# Mutating an antibody against a Mucorales C2 domain-containing protein

The target is a C2 domain-containing protein from Mucorales, or possibly one domain of it.

Target sequence: MQSSSLLGELVVVALKATTREQDPFCVFRVNEIMKRTKTDYGGGSYPIWDDQVNIPIRHGPYQMRVQVFNKDMSPNHLMGEAVIDLSKVMREKEHDGYFPLMCRGQPSGEIYLELTFYLAVREQWKRI

Starting antibody Fv, each chain numbered sequentially: VH: QVQLLESGAVLARPGTSVKISCKASGFEHALIRMHWVKQRPGQGLEWIGGNFPEVGYTMYDPKFQGRVTITADTSTSTVFMELSSLRSEDTAVYYCARRRQNNLQYWGQGTLVTVSS VL: DIQMTQSPSSLSASVGDRVTITCKASQDIDNKLSWYQQKPEKAPKSLIYYASYLVDGVPSRFSGSGSGTDYTLTISSLQPEDFATYYCLQLDPNTSTFGGGTKVEIK

All structures and binding effects here, however believable, are computed rather than measured.

## Heavy-chain arginine 99 to asparagine; light-chain tyrosine 50 to leucine and tyrosine 53 to arginine

Our template, the best design so far, is the starting antibody, which has no reliable placement on the target. Could these CDR-H3 and CDR-L2 mutations cost it some grip?

Prediction: Yes, the grip loosens. The mutant is equally without a reliable placement, and no single mutation can be blamed.

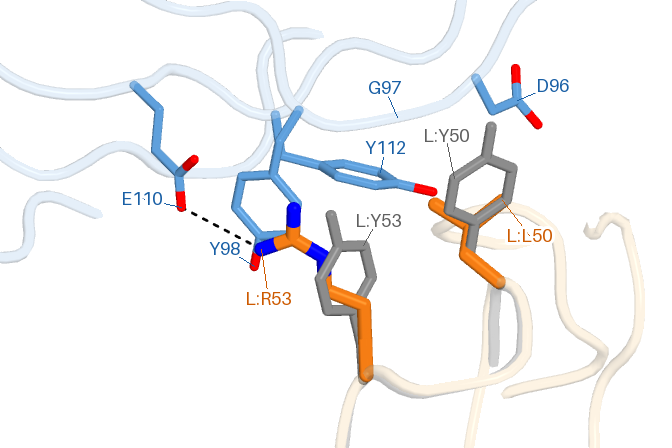
Light-chain tyrosine 50 to leucine and tyrosine 53 to arginine (old gray, overlaid on new orange), with target Asp96, Tyr98 and Tyr112 in blue. Each close-up shows one of several predicted models, with close polar atoms joined by dashes; a bond that most other predictions lack is treated as absent in the text.

## Heavy-chain arginine 100 to asparagine

This CDR-H3 arginine has no established partners. Can you explain what a shorter, neutral amide does to binding?

Prediction: It impairs binding. Charge or reach may matter, but no dependable contacts show which.

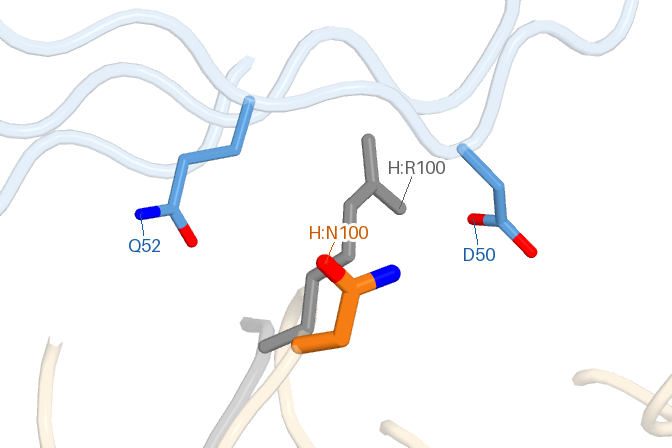
Heavy-chain arginine 100 to asparagine, overlaid in the mutant's pose, with target Asp50 and Gln52.

## Heavy-chain arginine 99 to lysine

The neighboring arginine's contacts are also unknown. Relative to the template, is the lysine mutant a tighter or looser binder?

Prediction: Looser. Lysine keeps the charge, so arginine's branched, hydrogen-bonding tip may be important.

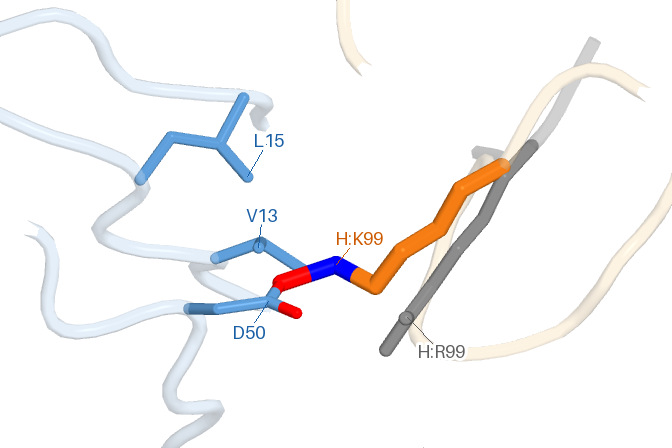
Heavy-chain arginine 99 to lysine, with target Val13, Leu15 and Asp50.

## Heavy-chain arginine 100 to leucine

Leucine makes this position hydrophobic. Is the mutant worth synthesizing for tighter binding?

Prediction: No, it probably binds worse. Neither version settles convincingly on the target, leaving the cause open.

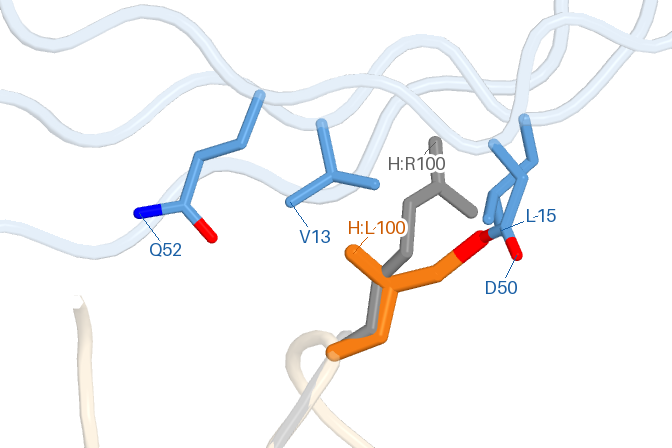
Heavy-chain arginine 100 to leucine, overlaid in the mutant's pose, with target Val13, Leu15, Asp50 and Gln52.

## Heavy-chain arginine 100 to tyrosine

Tyrosine offers an aromatic ring and a hydroxyl. Could this exchange weaken the antibody's hold?

Prediction: Yes, the hold weakens. Contacts remain uncertain, but amide, aliphatic and aromatic replacements all remove positive charge, a plausible common cause.

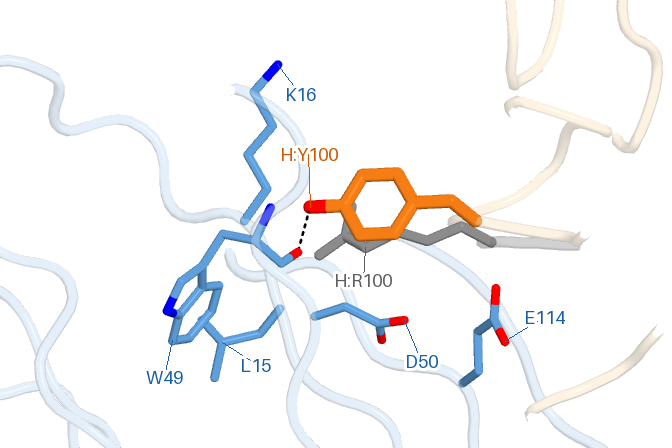
Heavy-chain arginine 100 to tyrosine, overlaid in the mutant's pose, with target Leu15, Lys16, Asp50 and Glu114.

## Heavy-chain arginine 98 to leucine

This arginine begins CDR-H3, its partners undetermined. What does leucine here do to binding?

Prediction: It impairs binding, with no trustworthy structure to explain why.

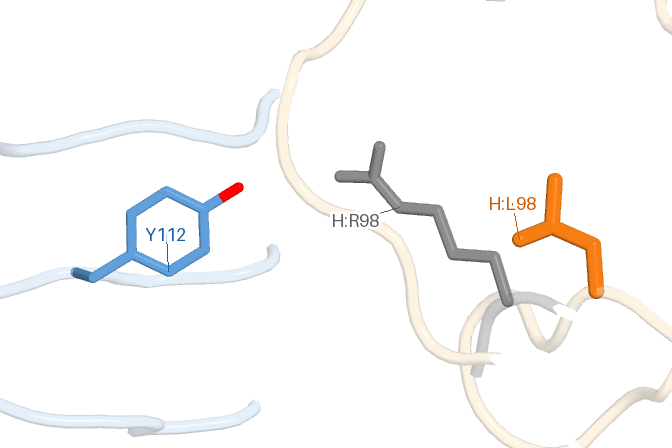
Heavy-chain arginine 98 to leucine, with target Tyr112.

## Heavy-chain phenylalanine 52 to serine

We cannot assign contacts to this CDR-H2 ring. Does small, polar serine make a tighter or looser binder than the template?

Prediction: Looser. Lost hydrophobic surface is a possible reason, though the placement stays unresolved. The starting antibody remains the template.

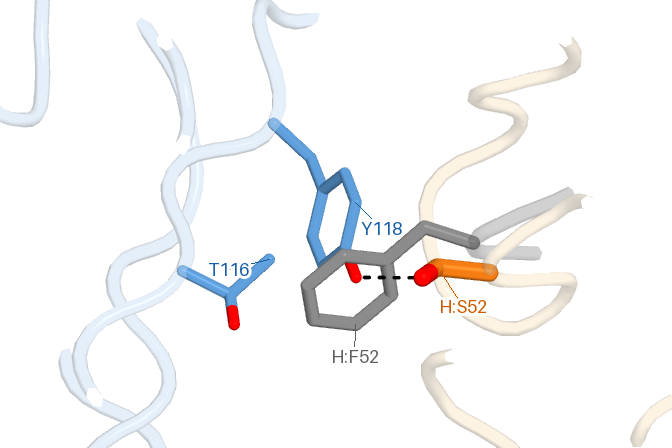
Heavy-chain phenylalanine 52 to serine, overlaid in the mutant's pose, with target Thr116 and Tyr118.

## Heavy-chain isoleucine 32 to leucine and arginine 33 to leucine; light-chain proline 93 to leucine

These CDR-H1 and CDR-L3 residues have no defined contacts. If we want tighter binding, is this mutant worth making?

Prediction: Yes, likely so, and it becomes the template. The antibody now takes a definite position: heavy-chain Leu32 rests against target Tyr112, heavy-chain Leu33 against target Leu15, and light-chain Leu93 against target Ile48 and Asp50. Leucines plausibly suit this largely hydrophobic patch, but their contributions cannot be separated.

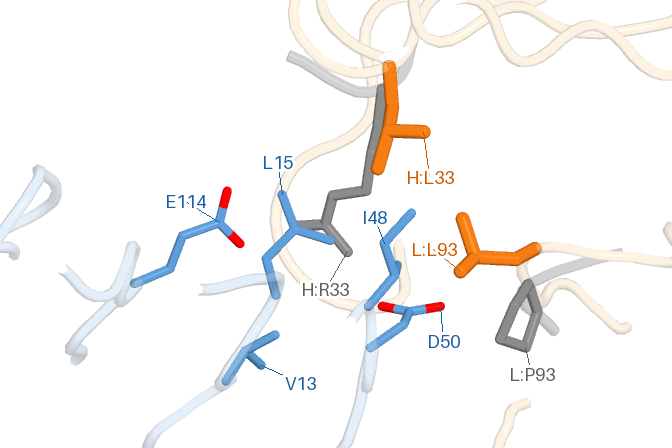
Heavy-chain arginine 33 to leucine and light-chain proline 93 to leucine, with target Leu15, Ile48 and Asp50.

## Heavy-chain phenylalanine 52 to asparagine

In the new template, this ring lies against target Leu15 and Lys16. Could asparagine cost some grip?

Prediction: Yes, the grip loosens, and the placement becomes uncertain. As with serine, a smaller polar group probably cannot replace the ring's nonpolar packing.

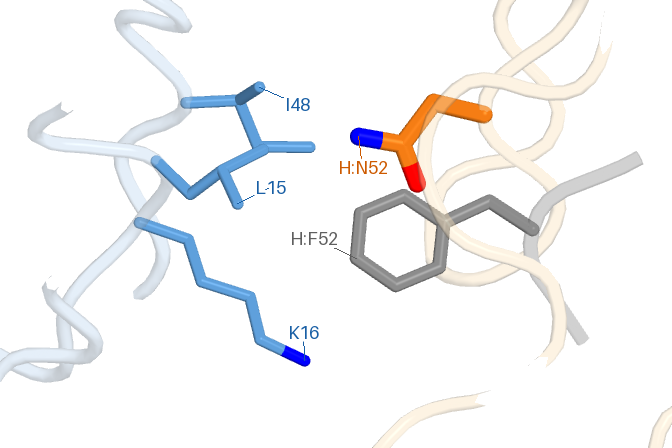
Heavy-chain phenylalanine 52 to asparagine, with target Leu15, Lys16 and Ile48.

## Heavy-chain histidine 29 to aspartate, arginine 100 to histidine and glutamine 101 to tyrosine

In CDR-H1, His29 grazes target Tyr98 and Tyr112. In CDR-H3, Arg100 forms salt bridges with target Glu94 and Asp96, while Gln101 meets target Val13 and hydrogen-bonds to Glu114 and Thr116. What do these mutations together do to binding?

Prediction: They impair it severely, leaving no credible pose. Disruption of the polar network is a likely cause, though each mutation's share is unknown.

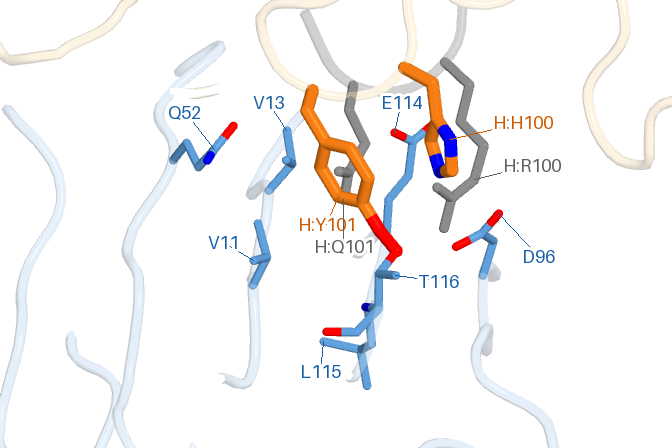
Heavy-chain arginine 100 to histidine and glutamine 101 to tyrosine, with target Val13, Asp96, Glu114 and Thr116.

## Heavy-chain asparagine 102 to glutamine

This CDR-H3 asparagine makes no lasting contact with the target. With one more methylene, is the mutant tighter or looser than the template?

Prediction: Tighter, and the mutation is kept. Gln102 hydrogen-bonds to the backbone of target Asp50, suggesting that the extra length brings its amide within reach.

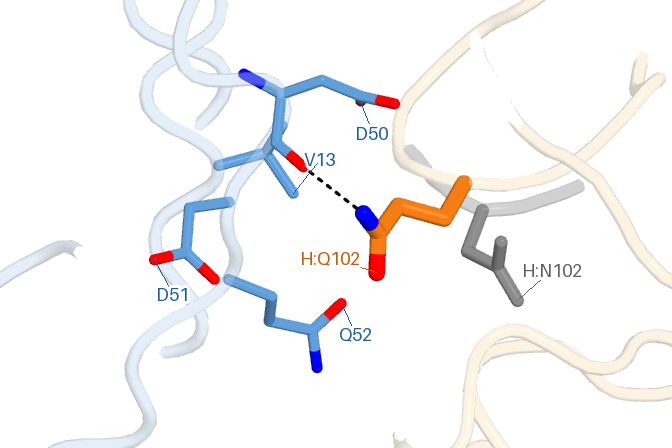
Heavy-chain asparagine 102 to glutamine, with target Asp50, Asp51 and Gln52.

## Heavy-chain arginine 100 to glutamate

Arg100 pairs with target Glu94 and Asp96, and hydrogen-bonds to target Thr116 and the Leu115 backbone. Is the glutamate mutant worth synthesizing for higher affinity?

Prediction: No, it probably binds far worse, and its position is no longer defined. Glutamate presumably loses the salt bridges and repels the acidic pair. A need for positive charge fits every replacement tried here.

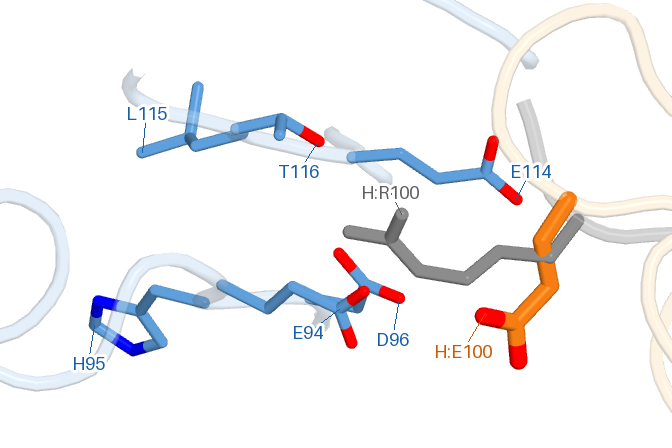
Heavy-chain arginine 100 to glutamate, with target Glu94, Asp96, Leu115 and Thr116.

## Light-chain tyrosine 53 to histidine

This CDR-L2 tyrosine hydrogen-bonds to target Glu9 and Asn54 and nestles against them, Val11 and Tyr118. Could histidine loosen the grip?

Prediction: Yes, it loosens. His53 only skims those residues and target Gln52. The smaller ring probably cannot fill the space or reproduce the hydroxyl's reach.

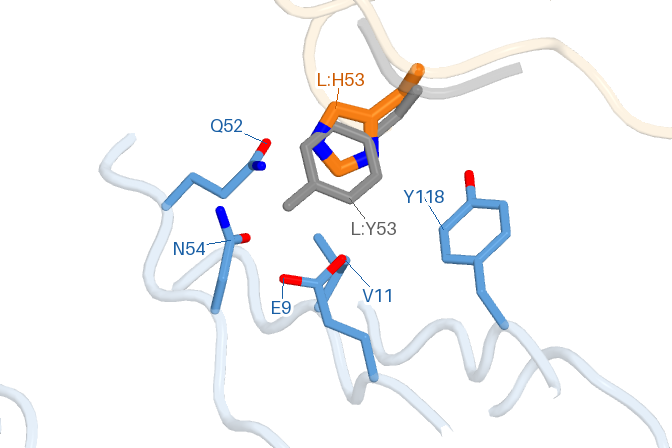
Light-chain tyrosine 53 to histidine, with target Glu9, Val11, Asn54 and Tyr118.

## Heavy-chain tyrosine 57 to arginine

This CDR-H2 tyrosine has no consistent partner on the target. Can you explain how arginine affects binding?

Prediction: It enhances binding and joins the template. Arg57 merely brushes target Ile48, so the contacts do not explain the gain.

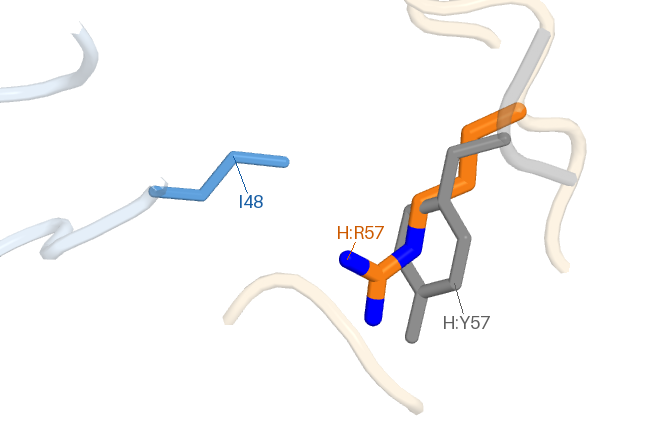
Heavy-chain tyrosine 57 to arginine, with target Ile48.

## Light-chain leucine 91 to tyrosine

This CDR-L3 leucine does not steadily engage the target. Does the tyrosine mutant bind more tightly or more loosely than the template?

Prediction: More tightly, and the mutation is kept. Tyr91 presses against target Asp50 and hydrogen-bonds to it, while heavy-chain Arg99 gains packing with target Leu15 and a salt bridge to Glu114. Target Asp50 loses its salt bridge and backbone hydrogen bond with light-chain Lys32, and its packing with light-chain Leu93. The gains apparently outweigh these losses.

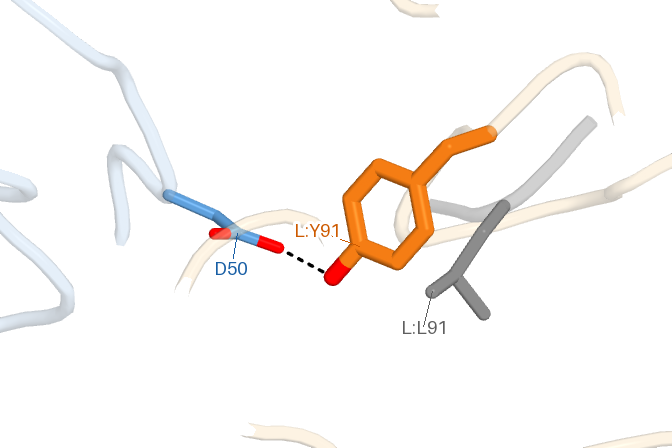
Light-chain leucine 91 to tyrosine, with target Asp50.

## What does this target want from a binder?

The best design, predicted to bind far better than the start, carries heavy-chain Leu32, Leu33, Arg57 and Gln102 with light-chain Tyr91 and Leu93.

Final sequence: VH: QVQLLESGAVLARPGTSVKISCKASGFEHALLLMHWVKQRPGQGLEWIGGNFPEVGRTMYDPKFQGRVTITADTSTSTVFMELSSLRSEDTAVYYCARRRQQNLQYWGQGTLVTVSS VL: DIQMTQSPSSLSASVGDRVTITCKASQDIDNKLSWYQQKPEKAPKSLIYYASYLVDGVPSRFSGSGSGTDYTLTISSLQPEDFATYYCLQYDLNTSTFGGGTKVEIK

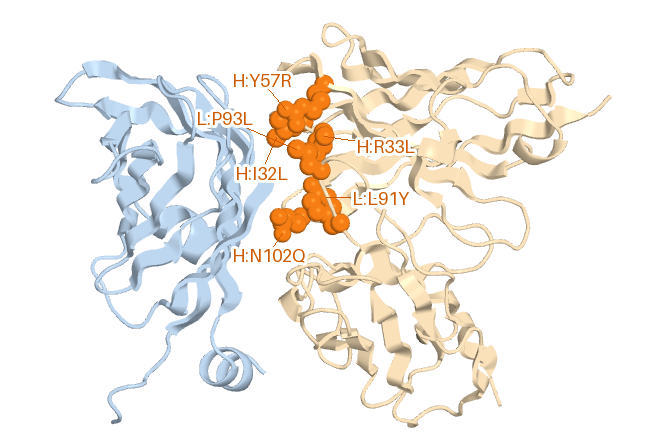
The final complex, target pale blue and antibody pale orange, with mutated side chains as orange spheres.

The predictions favor arginines facing the acidic residues on the target's strands: heavy-chain Arg100 for Glu94 and Asp96, and heavy-chain Arg99 for Asp50 and Glu114. Beside them, they favor hydrogen-bonding groups with enough reach: heavy-chain Gln101 at target Thr116, and heavy-chain Gln102 and light-chain Tyr91 at target Asp50.

Around this polar center, they favor hydrophobic and aromatic side chains. Heavy-chain Leu32 and Phe52 together cover target Leu15, Ile48 and Tyr112, while light-chain Tyr53 combines packing with hydrogen bonds to target Glu9 and Asn54. Modelled salt bridges also join heavy-chain Glu54 to target Lys16 and light-chain Asp56 to target Lys93, though no mutant tests them.

The predictions disfavor replacing the CDR-H3 arginines, especially reversing the charge at heavy-chain position 100, and putting smaller polar residues in place of heavy-chain Phe52 or light-chain Tyr53.